The starting design is a nanobody that rests against a largely helical patch of its target, a carrier domain-containing protein from Actinomycetes.

Target sequence: MSATTPAPVASSAPWDPRFEQVLRGALRLLSPGDVLAPDTCLSAAGMDSMSTIDTLMQLEDIYEVTFPDDRLTGETFATPGALWAVLGELRAAG

Starting nanobody: DVQLVESGGGLVQAGGSLRLSCAASGFTFSNDESYWGRQAPGKGREWVSGINDVDGTTAYASSVKGRFTISRDNAKNTLYLQMNNLKPEDTALYYCVKVVIFYDDDGHIQSFKLYWGQGTQVTVSS

Predicted structure:
């Protein structure tokens, strides 16, 4: 299976813990010890269409933003980094 | 063009039950999903429950699991939300959502479009 060399610490992630908790709830194929990296492929980690919509709504609630229609794309939800970057843009605008 | 009309909201005492309906029209077949969401005054939109329109798989937010049941009547093209053991924090405008998903050649989500109903108010008094 995967190597178990140094496990990343969640507190060192580029995003806050609430974002990571939401994503891990949607990533049914990600083990608790696996790295959630900015370039992790979310679909390969188990995010499907239903969990994508759940994730969208949870993030809109937690961070008090609304994703515009032109950001409802596979690119936005491809990786944690892409999603966090869009979220950051929306928070700065609001 | 998708149109969604919710009904069944109202005022109910805590511990009570309501059944919401969402009549849908104008949508096309396949790869679609249906959801209930809610928005309390001054709050963001909260996902409540979803159902896959093709295989019937359901999911629920942890705050409502065990109390709410999503279902669908294909003959009537109507989505339902049975809400039991209602609490004051369930007070919100409830709306149904239809999601049309576009996939790329590899089967990954390319984009998606959400269609929203106007909502039906649910008020739970303590």
């Amino acid at each position: 299976m995967s190597a178990t060399t140094p496990a990343p610490v969640a507190s060192s992630a580029p995003w806050d813990p609430r974002f990571e908790q939401v994503l891990r709830g949607a990533l049914r194929l990600l083990s608790p010890g696996d790295v959630l990296a900015p370039d992790t492929c979310l679909s390969a980690a188990g995010m499907d269409s239903m969990s994508t919509i759940d994730t969208l709504m949870q993030l809109e609630d937690i961070y008090e933003v609304t994703f515009p229609d032109d950001r409802l794309t596979g690119e936005t939800f491809a990786t944690p980094g892409a999603l966090w970057a869009v979220l950051g843009e929306l928070r700065a605008a609001g | 063009d998708v149109q969604l009309v919710e009904s069944g909201g109202g005022l109910v005492q805590a511990g009570g039950s309501l059944r919401l309906s969402c009549a849908a029209s104008g949508f096309t077949f396949s790869n679609d999903e249906s959801y209930w969401g809610r928005q309390a005054p001054g709050k963001g939109r909260e996902w409540v429950s979803g159902i896959n329109d093709v295989d019937g798989t359901t999911a629920y937010a942890s705050s409502v699991k065990g109390r709410f049941t999503i279902s669908r009547d294909n003959a009537k093209n109507t989505l339902y939300l049975q809400m039991n053991n209602l609490k004051p924090e369930d007070t919100a405008l409830y709306y149904c959502v239809k999601v049309v998903i576009f996939y790329d050649d590899d089967g990954h989500i390319q984009s998606f479009k959400l269609y929203w109903g106007q909502g039906t108010q649910v008020t739970v008094s303590s």

All structures and binding effects here are computed rather than measured, and may be mistaken. Residues are numbered sequentially along each chain, not by an antibody scheme.

The binder's CDR3 loop sets Phe112 among target Thr52, Ile53, Leu72 and Phe77, and forms backbone hydrogen bonds with target Leu72 and Gly74. CDR1 meets target Ser49, Met50 and Ile53. From the framework, Trp47 and Trp116 lie against target Met57, while Arg45 pairs with target Glu60. Each design mutates the best binder so far, called the parent.

The first design changes Ile101 to Tyr, Gln110 to Tyr and Phe112 to Leu, all in CDR3. Ile101 grazes target Ser49, Gln110 makes the backbone bond to target Gly74, and Phe112 fills its pocket. These mutations may render the binder less potent than the parent. Tyr101 leans on Ser49 and both CDR3 backbone bonds survive, but Leu112 reaches only target Leu72, and binder Glu33 loses a hydrogen bond to target Met50. An underfilled pocket is a plausible cause.

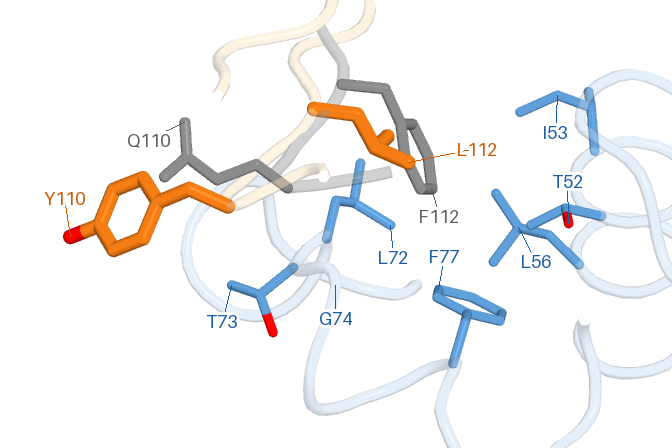
Phe112 to Leu and Gln110 to Tyr near target Leu72, Gly74 and Phe77, with old side chains gray, new ones orange and target residues blue. Dashes in these pictures mark polar contacts in a single prediction; only those that persist from model to model count as bonds in the text.

Next come Ile51 to Leu, at a CDR2 position that brushes target Met50, and Phe112 to His, in the pocket. The predicted complex appears far less stable than the parent's. No reliable pose emerges, though histidine's smaller, more polar ring probably suits these greasy surroundings poorly.

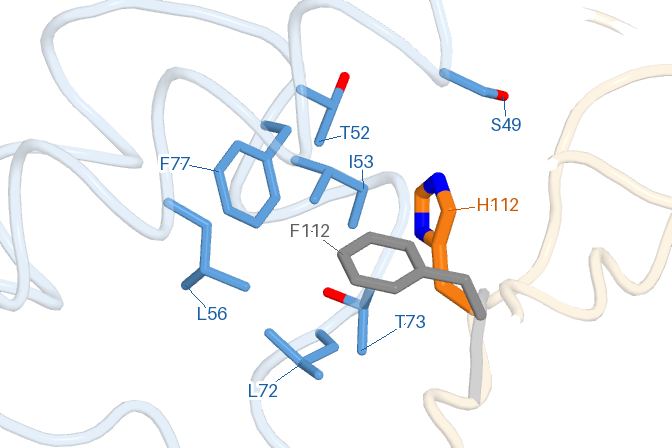
Phe112 to His among target Thr52, Ile53, Leu72 and Phe77.

Glu33 to Asn and Lys113 to Tyr replace a CDR1 residue that hydrogen-bonds to target Ser49 and Met50, and a CDR3 residue that forms a salt bridge with target Asp69. Predicted binding moves sharply downward. The binder cannot be placed with confidence. Tyrosine lacks the charge for a salt bridge, but either mutation could be responsible.

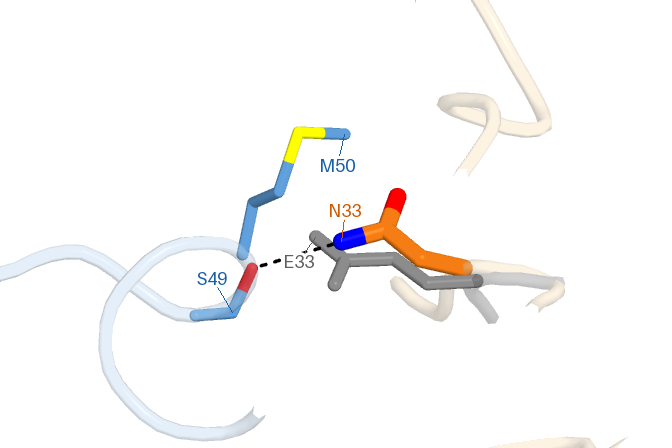
Glu33 to Asn beside target Ser49 and Met50.

Val99 to Ile, Phe112 to Val and Leu114 to Lys alter the hydrophobic face of CDR3. Besides the pocket contact, Val99 touches target Ile53 and Leu114 touches target Leu56. The binder may be far less potent as a result. Its pose is uncertain, but shrinking the pocket residue and putting a charge beside a leucine could both be costly.

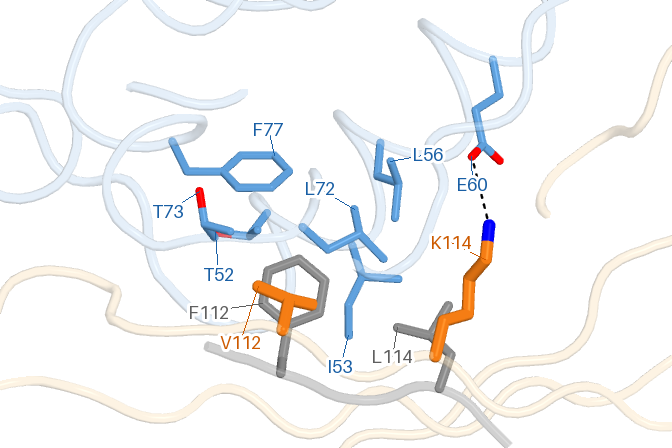
Phe112 to Val and Leu114 to Lys near target Ile53, Leu56 and Leu72.

Another design pairs Ala59 to Glu, in CDR2 at the fringe of target Met50, with Phe112 to Ser in the pocket. The modelled complex looks much less stable than the parent's. There is no dependable structure to inspect, although a small polar serine would presumably leave the pocket mostly empty.

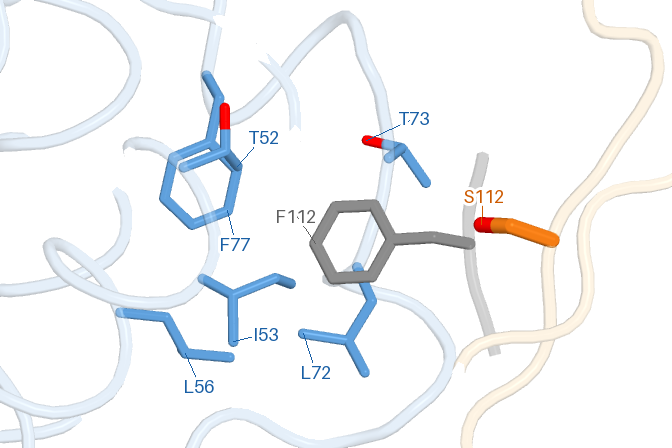
Phe112 to Ser, laid onto the parent's pose, with target Thr52, Ile53, Leu72 and Phe77.

Phe112 to Thr and Lys113 to Phe shift the aromatic ring one position along, from the pocket to the site that pairs with target Asp69. The expected direction for binding is steeply downward. No trustworthy pose results, and a ring next door apparently cannot make up for what is removed.

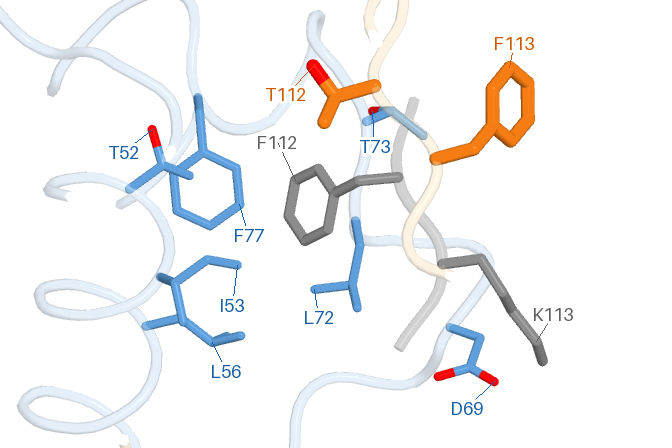
Phe112 to Thr and Lys113 to Phe near target Asp69, Leu72 and Phe77.

Ile101 to Phe and Ile109 to Leu change CDR3 residues that both meet target Ser49, the former only faintly. Together they may make the binder more potent than the parent. Phe101 now lies against target Ser49 and Ile53, while Leu109 turns to target Gly74. The larger ring plausibly extends the cover over Ile53, though the credit cannot be divided. This design becomes the parent.

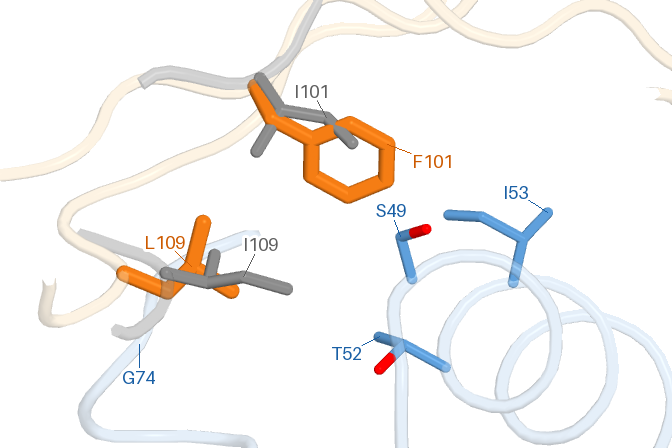
Ile109 to Leu and Ile101 to Phe with target Ser49, Ile53 and Gly74.

Tyr103 to Trp and Phe112 to Trp enlarge two CDR3 rings, one skimming target Ser49 and the other in the pocket. The computed complex appears far less stable than the new parent's. Trp112 keeps the pocket contacts and adds target Thr73, but Trp103 finds no lasting partner and binder Leu109 leaves target Gly74. The extra bulk may displace the loop, so touching more residues need not mean fitting better.

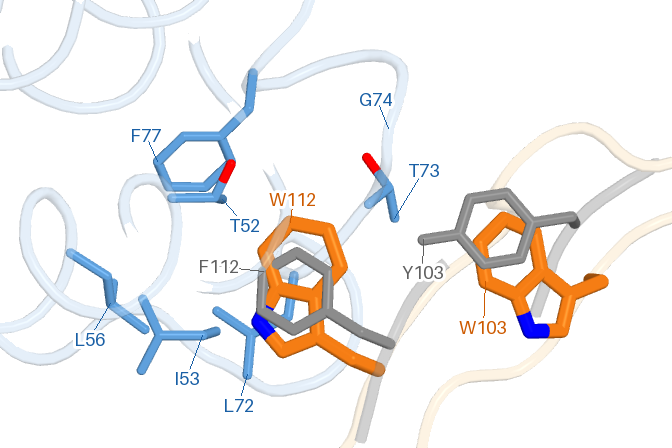
Phe112 to Trp and Tyr103 to Trp with target Ile53, Leu72, Thr73 and Phe77.

Thr58 to Ser trims a CDR2 residue in slight contact with target Met50, and Phe112 to Tyr adds a hydroxyl to the pocket ring. Predicted binding goes down. Ser58 sits much as before, and the salt bridge from Lys113 to target Asp69, absent in this parent, returns. Tyr112 holds target Leu72 and Phe77 but loses Thr52 and Ile53, perhaps because the ring shifts to accommodate its hydroxyl.

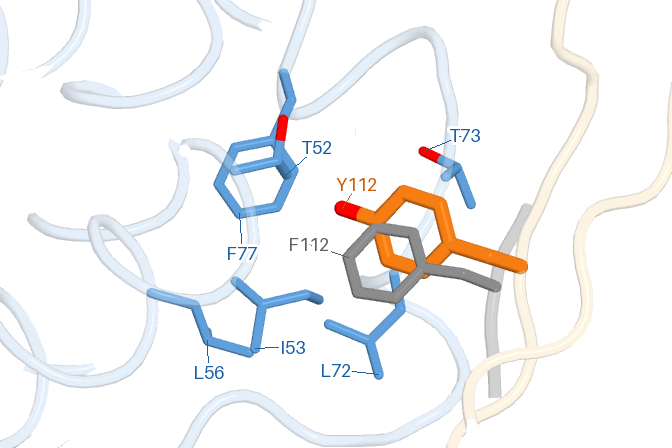
Phe112 to Tyr among target Thr52, Ile53, Leu72 and Phe77.

The pocket mutation Phe112 to Tyr now comes with Gln110 to His and Ser111 to Asn, at positions touching target Gly74 and Thr73 respectively. This set may leave the binder less potent than the parent. His110 and Asn111 preserve those contacts and the Lys113 salt bridge forms, yet Tyr112 again gives up target Thr52 and Ile53. The same loss in different company points toward the tyrosine.

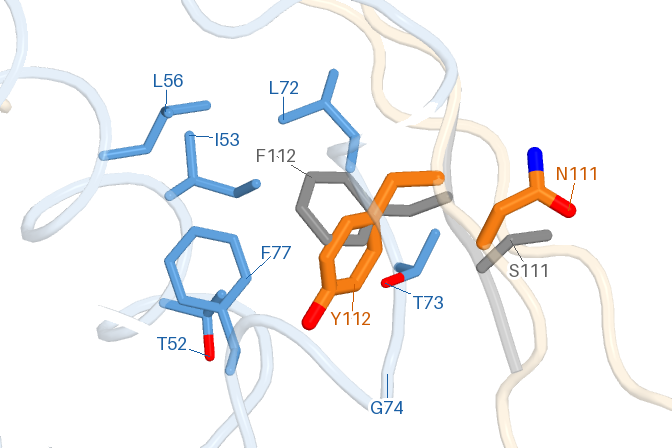
Phe112 to Tyr and Ser111 to Asn near target Ile53, Leu72, Thr73 and Phe77.

Tyr103 to Phe and Ser111 to Gln modify a glancing contact with target Ser49 and a closer one with target Thr73. The predicted complex appears about as stable as the parent's. Phe103 has no regular contact, Gln111 trades Thr73 for a hydrogen bond to the backbone of target Asp69, and binder Arg45 meets target Asp61. These exchanges may cancel, and the parent is retained.

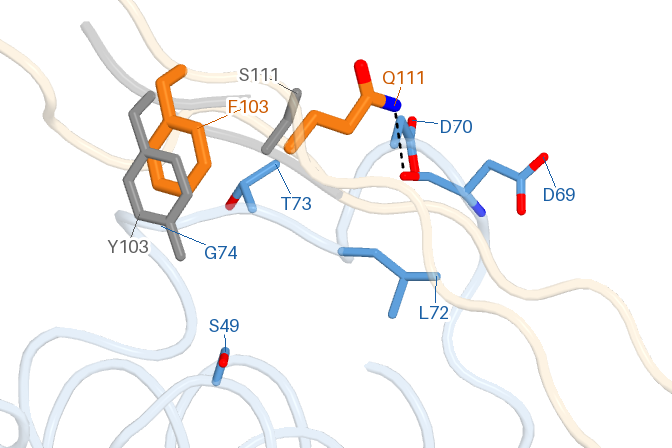
Ser111 to Gln and Tyr103 to Phe with target Ser49, Asp69 and Thr73.

The next design combines Tyr35 to Trp in CDR1 with Tyr103 to Phe and Leu109 to Pro. Tyr35 rests on target Ile53, Tyr103 skims target Ser49, and Leu109 meets target Gly74. The computed trend in binding is downward. Trp35 spreads across target Met50, Ile53, Asp54 and Met57, and binder Lys113 and Leu114 gain contacts, but neither Phe103 nor Pro109 engages the target. Proline may distort the loop, or tryptophan may crowd the helix.

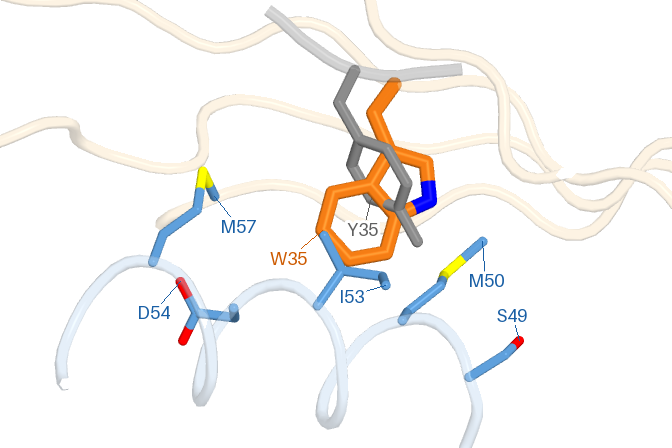
Tyr35 to Trp against target Met50, Ile53, Asp54 and Met57.

Tyr35 to Phe, Val97 to Tyr and Val99 to Trp all face that helix, where Tyr35 and Val99 touch target Ile53 and Val97 just reaches target Met57. They may render the binder far less potent. No convincing pose is found, possibly because large rings cannot fit where the valines sit.

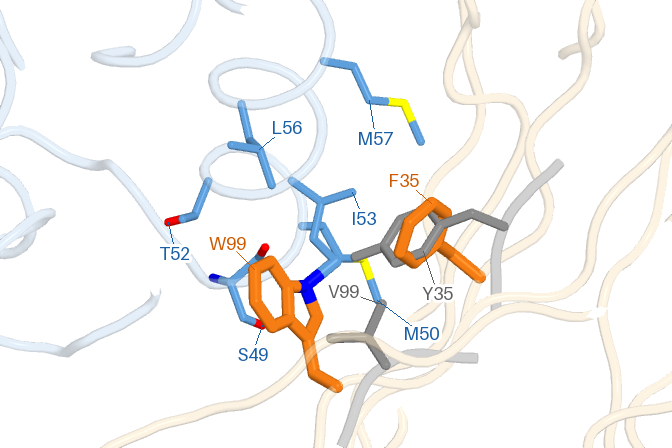
Tyr35 to Phe and Val99 to Trp near target Met50, Ile53 and Met57.

Glu33 to Leu, Tyr103 to Leu and Ser111 to Lys affect, respectively, a hydrogen bond to target Ser49, a faint touch on that serine and a contact with target Thr73. The modelled complex seems about as stable as the parent's, and the parent stays. Leu33 lies against target Ser49 and Met50, Leu103 has no settled partner, and Lys111 keeps Thr73. Nonpolar packing may compensate for the missing hydrogen bond.

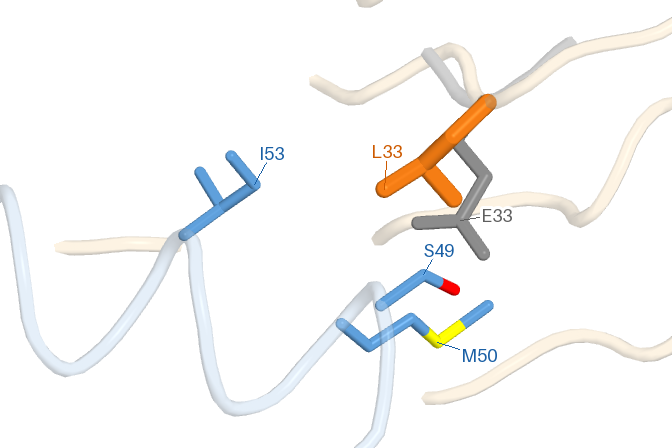
Glu33 to Leu beside target Ser49, Met50 and Ile53.

Phe29 to Ser and Asp32 to Leu change CDR1 residues with no persistent target contact, while Gln110 to Leu changes the residue bonded to target Gly74. Predicted binding moves upward. Ser29 and Leu32 stay off the interface, Leu110 keeps the backbone bond, and Lys113 regains target Asp69. That bridge also appears in designs that fare worse, so the contacts do not fully explain the gain. All three mutations are carried forward.

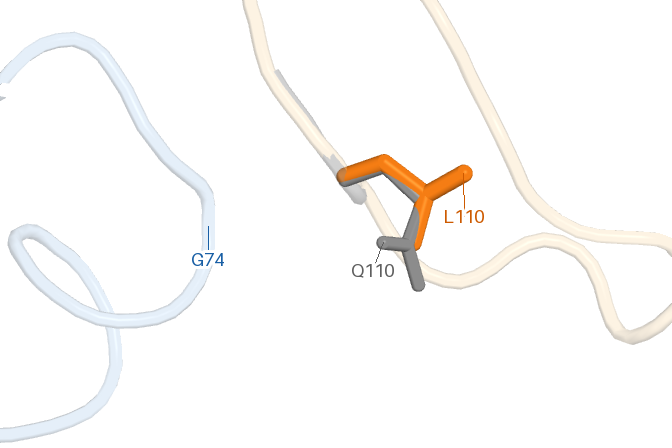
Gln110 to Leu beside target Gly74.

Val54 to Glu in CDR2 and Phe102 to Ala in CDR3 replace hydrophobic residues that do not consistently touch the target. They may make the binder more potent than the parent. Neither new residue engages the target, so any explanation, such as altered loop conformation, is conjecture. This design is now the parent.

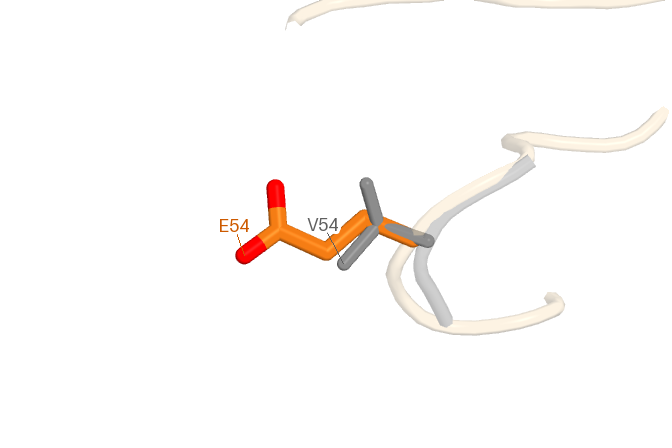
Val54 to Glu in the binder, with no target residue near enough to draw.

Asn31 to Tyr lies off the interface in CDR1, and Val99 to Ala shortens a side chain resting on target Ile53. The computed complex appears about as stable as the parent's, and neither mutation is kept. Tyr31 remains unengaged, Ala99 only grazes Ile53, and binder Leu114 loses target Leu56. This suggests some tolerance for a smaller residue at position 99.

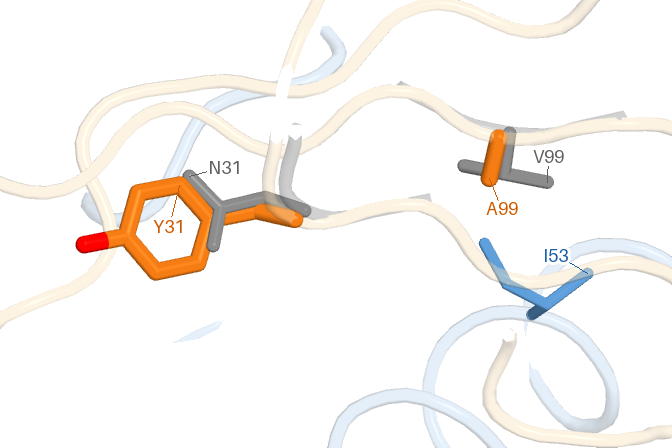
Val99 to Ala and Asn31 to Tyr, with target Ile53.

Val99 to Ala, again facing target Ile53, is joined by Glu33 to Asp, which shortens the residue that bonds to target Ser49 and lies along target Met50. The expected direction for binding is downward. Ala99 touches Ile53 and binder Tyr95 picks up target Met57, while Asp33 keeps the hydrogen bond but loses Met50. Since alanine is tolerated in the previous design, aspartate's shorter reach is the likelier cause.

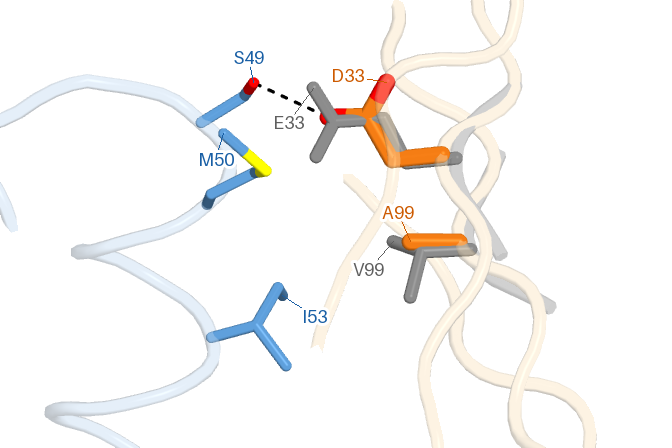
Glu33 to Asp and Val99 to Ala with target Ser49, Met50 and Ile53.

Glu33 to Ile replaces the same partner of target Ser49 and Met50, and Ile51 to Met alters a marginal contact with Met50. The pair may leave the binder less potent than the parent. Ile33 touches both target residues without a hydrogen bond, and Met51 stays marginal. Binder Tyr35 shifts from target Met50 to Met57, which binder Trp116 lets go. Since leucine at position 33 is tolerated in an earlier design, isoleucine's branching near the backbone may be the problem, though Met51 could contribute.

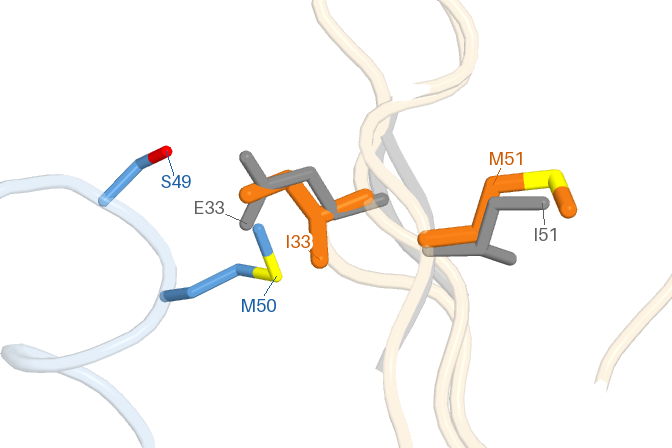
Glu33 to Ile and Ile51 to Met near target Ser49 and Met50.

The best design overall carries Phe29 to Ser, Asp32 to Leu, Val54 to Glu, Ile101 to Phe, Phe102 to Ala, Ile109 to Leu and Gln110 to Leu. It is predicted to bind far better than the start, with a confidently modelled interface.

Final nanobody: DVQLVESGGGLVQAGGSLRLSCAASGFTSSNLESYWGRQAPGKGREWVSGINDEDGTTAYASSVKGRFTISRDNAKNTLYLQMNNLKPEDTALYYCVKVVFAYDDDGHLLSFKLYWGQGTQVTVSS

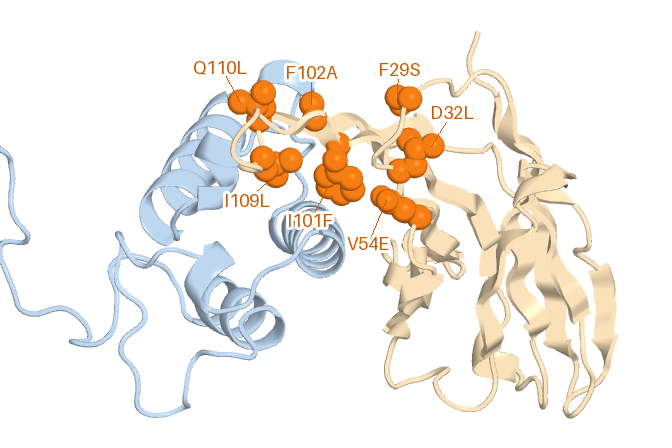
The final complex, with the target pale blue, the binder pale orange and side chains that differ from the start as orange spheres.

The predictions favor, above all, phenylalanine at binder position 112, seated among target Thr52, Ile53, Leu72 and Phe77. Every design replacing it fares worse, whether the substitute is smaller, larger or more polar, although each also carries other mutations. The loop is held by backbone bonds to target Leu72 and Gly74, the latter compatible with several side chains at position 110, and by Lys113 opposite target Asp69.

Around this anchor, they favor hydrophobic cover of the target helix: binder Tyr35, Val99 and Phe101 over Ile53, Leu114 on Leu56, and Trp47, Val97 and Trp116 around Met57. Binder Leu109 adds packing on target Gly74. Position 33 seems best served by glutamate or leucine beside target Ser49 and Met50, and residues outside the interface are also worth varying. The predictions disfavor designs with large rings at 97 and 99, tryptophan at 35 with proline at 109, lysine at 114, aromatics at 113, or asparagine, aspartate or isoleucine at 33, though none of these is tested alone.